# Designing a minibinder against a HicB-like antitoxin

The target is a HicB-like antitoxin of toxin-antitoxin system domain-containing protein from Bacillota.

Target sequence: MRKLTYLAVFEPTETGYSVYFPDLPGCVSYGEDYEEAQKQAAEALGLHVYGMEKDGDEIPIPSKVPQVDPKTASGYLVSPVTVFPDLVRNELDNRAVKTNLTIPAWLKELAEAQGVNYSKVFQAALMDYLGISQTPRQKP

Starting binder: SREERDRREAREVAERIAEALREILGEDSDLRVREIFLRRDGENVSAAVPLSDGERKLMINLWFVKGRLKRFSVMPR

All structures and binding changes here are computed predictions, not measurements.

## 1. S46Q

The starting binder serves as the reference until a candidate outranks it. Its strand residue S46 rests against target G26 and V28. With glutamine there, predicted affinity decreases sharply. No reliable pose emerges, suggesting too little room for the longer side chain.

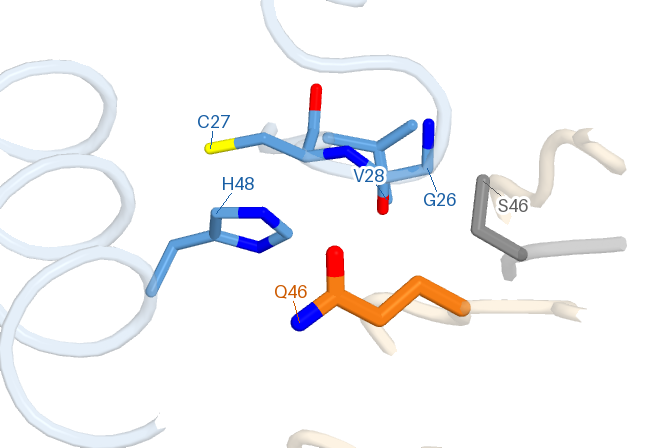
S46Q near target G26, V28 and H48, with the old side chain gray, the new one orange and target residues blue. Throughout, dashed lines are the polar contacts of just the one model drawn; the discussion ignores those that don't recur across predictions.

## 2. A48F/R71F/R77E

Binder A48 contacts target V28 and S29, R71 lies against target G51, and loop residue R77 pairs with target E36 while touching Q40. The candidate ranks far worse and cannot be placed confidently. Crowding and charge repulsion are both plausible, but the changes cannot be judged separately.

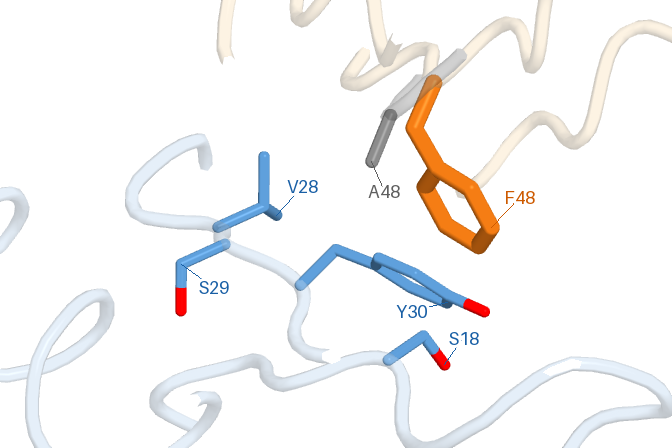
A48F beside target V28, S29 and Y30.

## 3. R56I/R68H/K70E

Binder R56 grazes target T102, R68 contacts target T135, and K70 forms a salt bridge with target D57. Predicted affinity decreases greatly, with no dependable pose. A glutamate facing aspartate is a natural suspect, though the other changes may contribute.

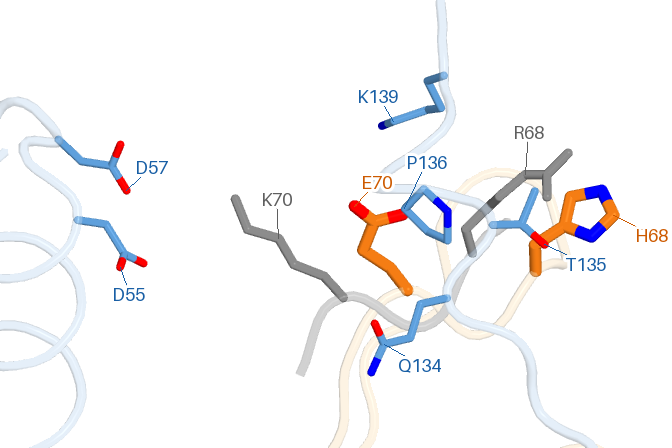
K70E and R68H with target D55, D57, T135 and P136.

## 4. F37R

In the binder's first strand, F37 lies across target T13, S18 and Y30. Arginine ranks worse, and its placement is uncertain. This uncharged patch probably suits a flat ring better than a flexible, charged chain.

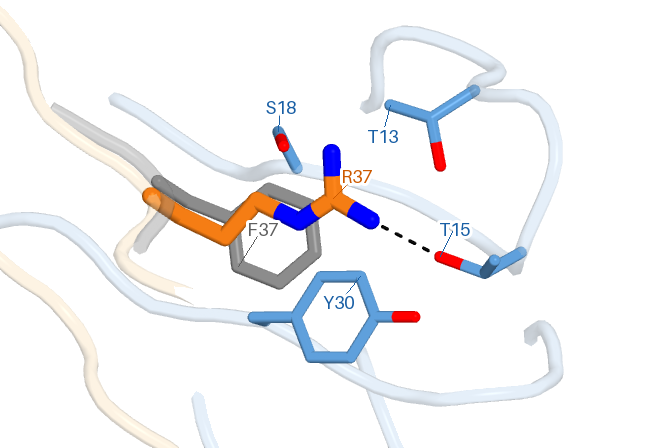
F37R among target T13, T15, S18 and Y30.

## 5. R71A

Binder R71 reaches from the fourth strand to helical target residue G51. Shortening it to alanine decreases predicted affinity, and the pose is unresolved. Glycine leaves the helix surface exposed, and a methyl group is probably too short to cover it.

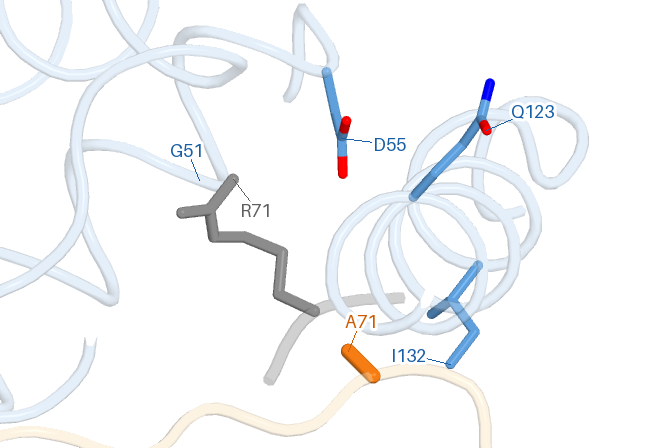
R71A near target G51 and D55.

## 6. V74I

Binder V74 only brushes target N100 and L101. Isoleucine ranks about the same and is not kept. It makes no consistent target contact, and binder E35 leaves target T15 as the pose shifts. The extra carbon seems to find nothing useful.

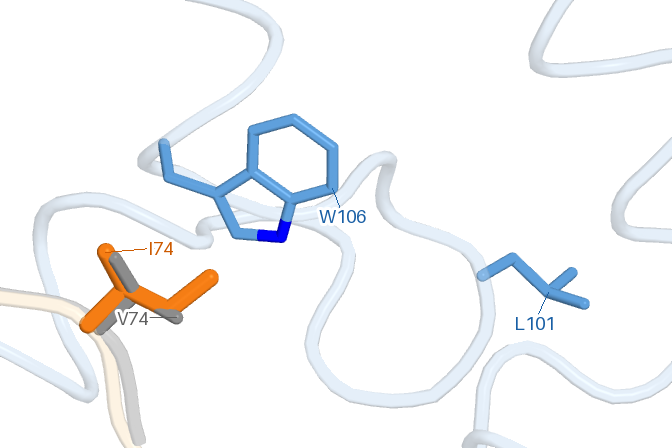
V74I with target L101 and W106.

## 7. R39F

Binder R39 lies along target Y20 and V28 and forms a salt bridge with D69. The phenylalanine candidate ranks much worse, without a trustworthy pose. A ring can offer packing but no positive charge, which this site appears to need.

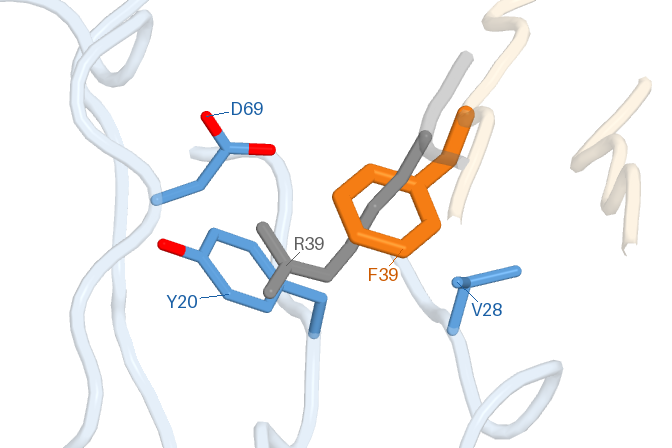
R39F beside target Y20, V28 and D69.

## 8. F64Y

F64, in the binder's third strand, has no consistent contact with the target. Adding a hydroxyl increases predicted affinity, and F64Y enters the reference. The tyrosine just reaches target Y129, a contact too light to explain the gain with certainty.

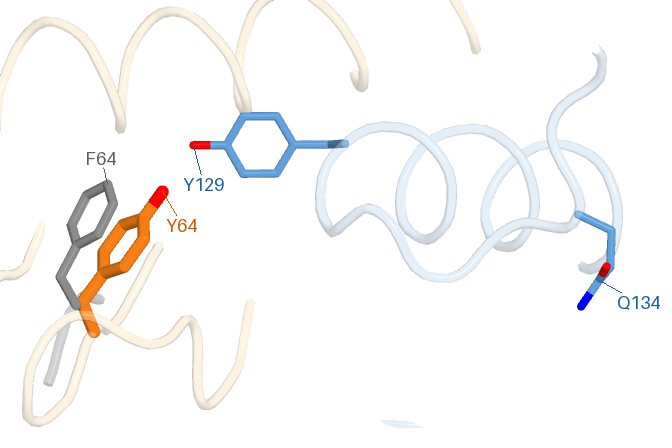
F64Y near target Y129 and Q134.

## 9. M59Y

Binder M59, also in the third strand, rests on target Y30. Tyrosine ranks worse. It contacts target S29 and Q40 instead, hydrogen bonding to the Q40 backbone. As the pose moves, binder N61, W63 and M75 gain contacts, but R39 leaves target V28 and D41 leaves target P25. The bulky ring may force a poorer overall fit.

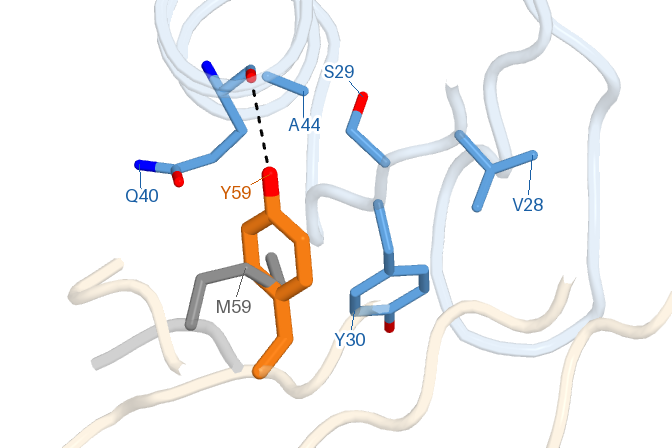
M59Y among target S29, Y30, Q40 and A44.

## 10. M59Q

The same binder methionine, lying on target Y30, becomes glutamine. Predicted affinity increases substantially, making this the new reference. Q59 retains the Y30 contact and hydrogen bonds to target S29 and the Y30 backbone. In the adjusted pose, binder K57 pairs with target E36, while binder L25 and V74 meet target L110 and W106, respectively. A slim amide probably satisfies the target strand's polar groups without tyrosine's bulk.

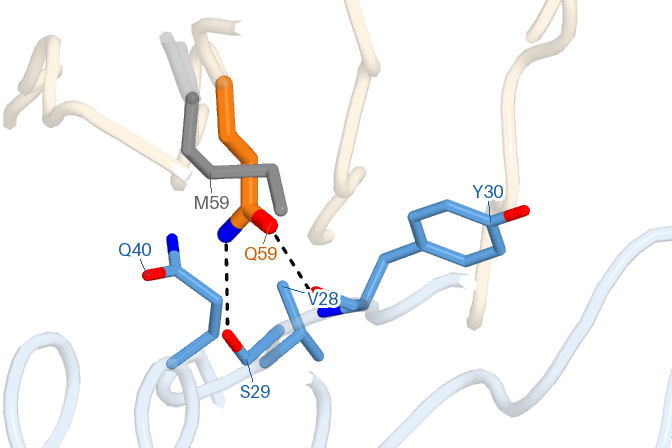
M59Q beside target S29, Y30 and Q40.

## 11. R39E

Binder R39 now forms salt bridges with target E11 and D69 and lies against Y20. Reversing its charge ranks far worse and yields no credible pose. Repulsion from these acids is likely, and together with R39F the result argues for a positive side chain.

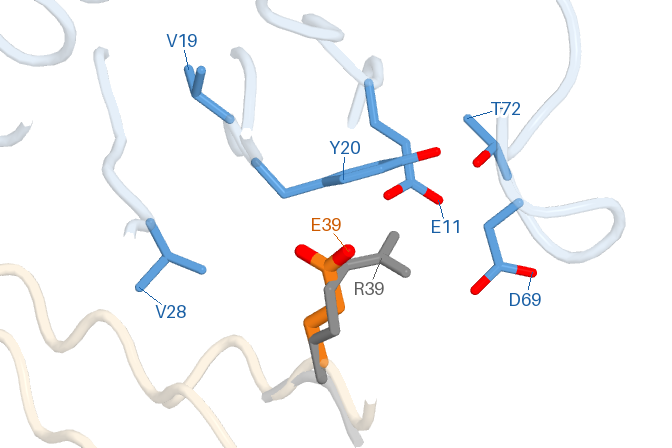
R39E, laid onto the earlier design's pose, near target E11, Y20 and D69.

## 12. D41E/N61L/S73T

Binder D41 contacts target P25, N61 skims target V28, S29 and A44, and S73 grazes target L47. The candidate ranks better, so all three changes join the reference. Each new residue keeps its predecessor's contacts. The pose shifts, giving binder Q59 a hydrogen bond to target Q40, while binder I24, L25 and A48 lose contact with target A111, L110 and V28, respectively. That bond may help, but no single change can be credited.

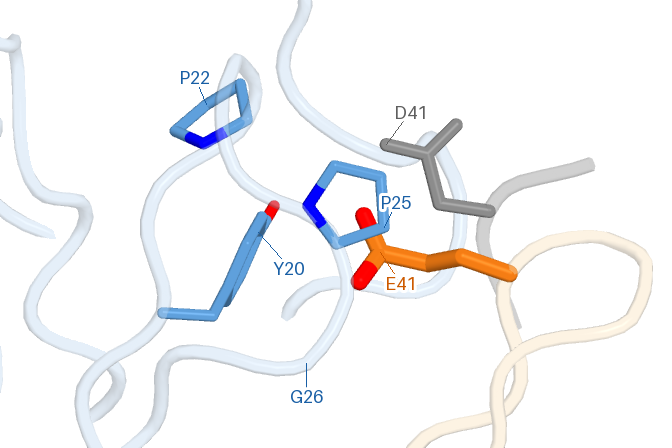
D41E near target Y20, P25 and G26.

## 13. E9Q/Q59M/P76K

Binder helix residue E9 has no stable target contact. Q59 hydrogen bonds to target S29, Q40 and the Y30 backbone, and the backbone of binder P76 bonds to target Q40. Predicted affinity decreases steeply, leaving the pose undetermined. Losing the Q59 amide probably matters, given candidate 10, although removing the rigid proline could too.

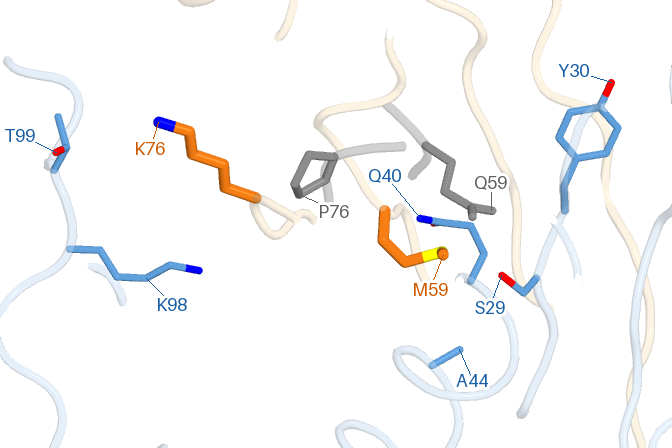
Q59M and P76K, laid onto the earlier design's pose, with target S29, Y30 and Q40.

## 14. R71S

In the current reference, binder R71 covers target G51, hydrogen bonds to its backbone and pairs with D55. Serine ranks far worse. It holds no lasting target contact, and the displaced binder loses the R39 bridge to target E11 and the N44 contact with target P25, though binder W63 now meets P25. Like alanine, serine seems to lack the necessary reach and charge.

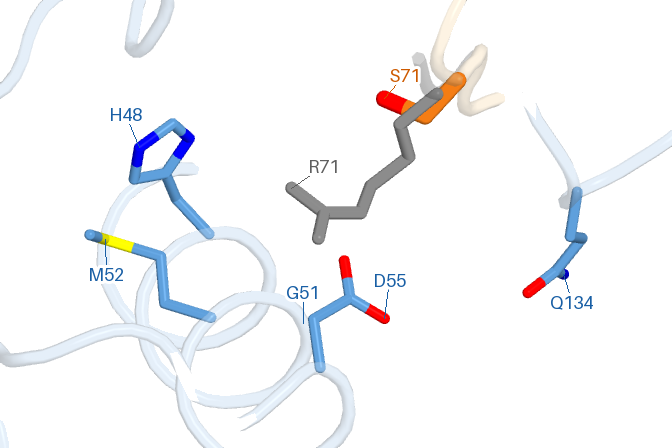
R71S near target H48, G51 and D55.

## 15. R68M

Binder R68 no longer touches the target consistently. Methionine here decreases predicted affinity. It barely reaches target P136, and the pose shifts: binder E41 bonds to the target G26 backbone and binder W63 meets target P25, but binder R39 and N44 release target E11 and P25, respectively. The cost may therefore be indirect.

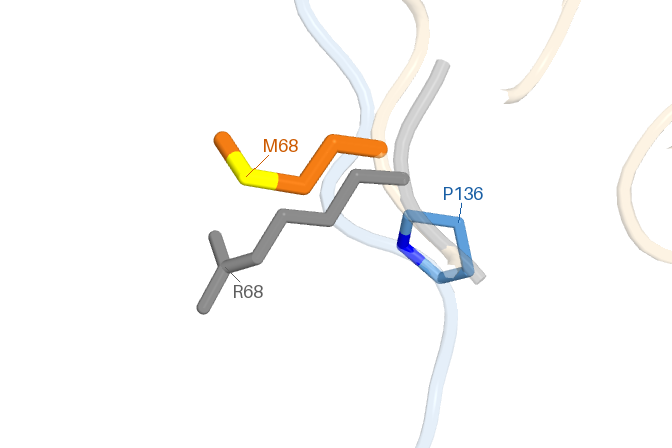
R68M with target P136.

## 16. R77V

The binder's terminal R77 contacts target Y30 and Q40 and forms salt bridges with E32 and E36. With valine, predicted affinity is essentially unchanged, and the reference stands. V77 still touches target E36 and Q40. In the shifted pose, binder M75 gains target L47 and binder Q59 loses its bond to target S29. The terminal salt bridges appear dispensable, perhaps because water competes for them.

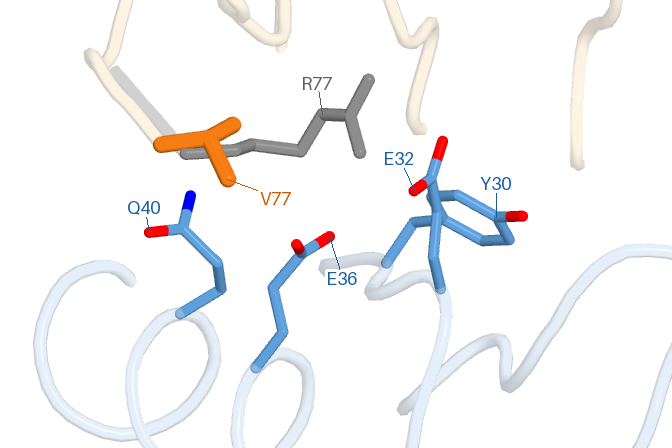
R77V among target Y30, E32, E36 and Q40.

## 17. S46L

Binder S46 still sits against target G26 and V28. Leucine ranks much worse, and no convincing pose is found. Since polar glutamine and nonpolar leucine fare alike, size is the likely limit.

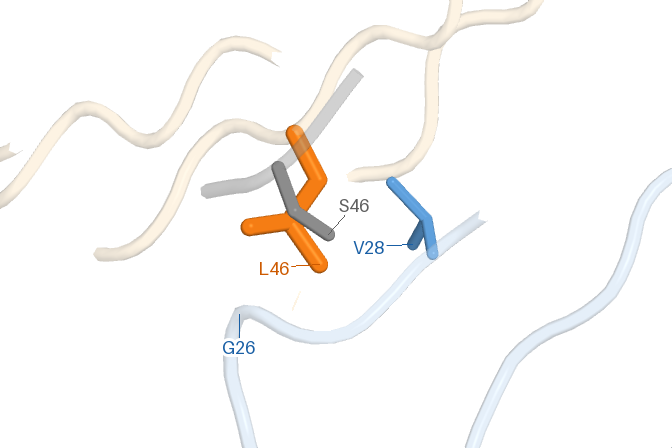
S46L beside target G26 and V28.

## 18. L25R

L25, on the binder helix, lightly touches target L101. Arginine leaves the ranking about level and is not adopted. It finds no regular partner. With the pose shifted, binder M75 gains target L47 and binder R77 leaves target Y30. Position 25 appears peripheral.

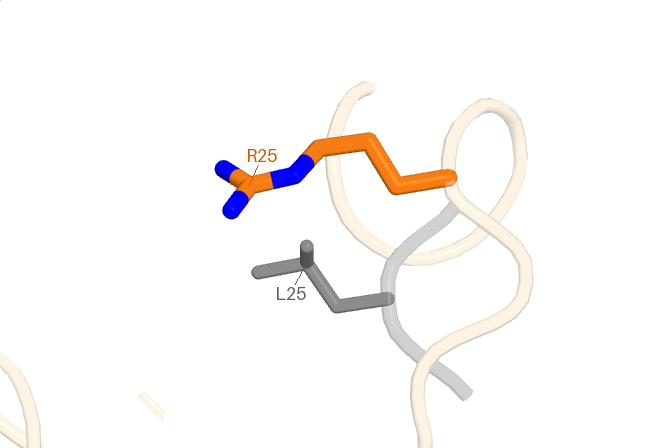
L25R, with the old binder laid onto the new pose and no target residue close enough to draw.

## 19. L69F

L69, in the binder's fourth strand, makes no persistent target contact. Predicted affinity decreases with phenylalanine, which makes none either. The pose moves, adding a binder E41 bond to the target G26 backbone and a binder M75 contact with target L47, but breaking the bridge from binder R39 to target E11. That loss, shared with R71S and R68M, may contribute.

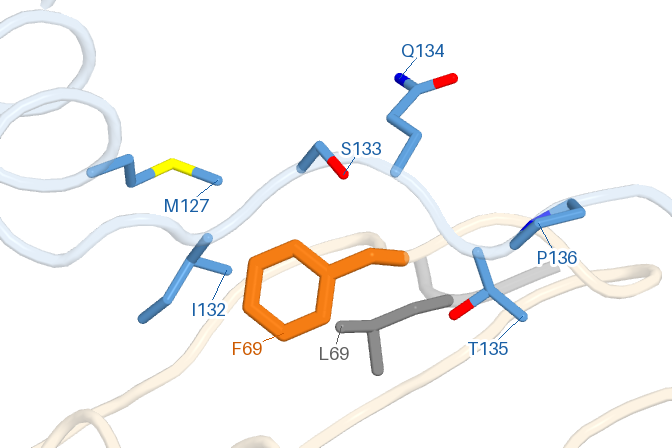
L69F near target M127, I132 and Q134.

## The resulting design and what the target favors

The best design is candidate 12, carrying D41E/M59Q/N61L/F64Y/S73T. It ranks far better than the start and has a confidently predicted interface.

Final binder: SREERDRREAREVAERIAEALREILGEDSDLRVREIFLRREGENVSAAVPLSDGERKLQILLWYVKGRLKRFTVMPR

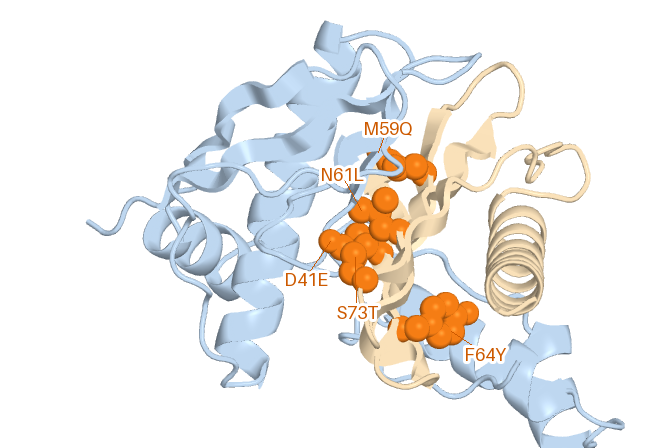
The final complex, with the target pale blue, the binder pale orange and side chains that differ from the start as orange spheres.

The predictions favor binder strands lying closely over target G26 through Y30. That fit calls for a small side chain at binder position 46, an aromatic ring at 37 against target Y30, and glutamine at 59 to hydrogen bond with target S29, Q40 and the Y30 backbone. Tyrosine is preferred to phenylalanine at binder position 64, for less clear reasons.

Long, positive side chains suit the acidic flanks: binder R39 faces target E11 and D69, and binder R71 reaches target G51 and D55. Binder K70 pairs with target D55 and D57, and binder W63 covers target G26 and H48, though neither was changed alone. Binder positions 25, 74 and 77 tolerate the single changes tried.

The predictions argue against bulk at binder position 46, tyrosine at 59, loss of the positive charge at 39 and short side chains at 71. They also counsel care at 68 and 69, where changes rank worse even though the original residues make no consistent target contact in the final design.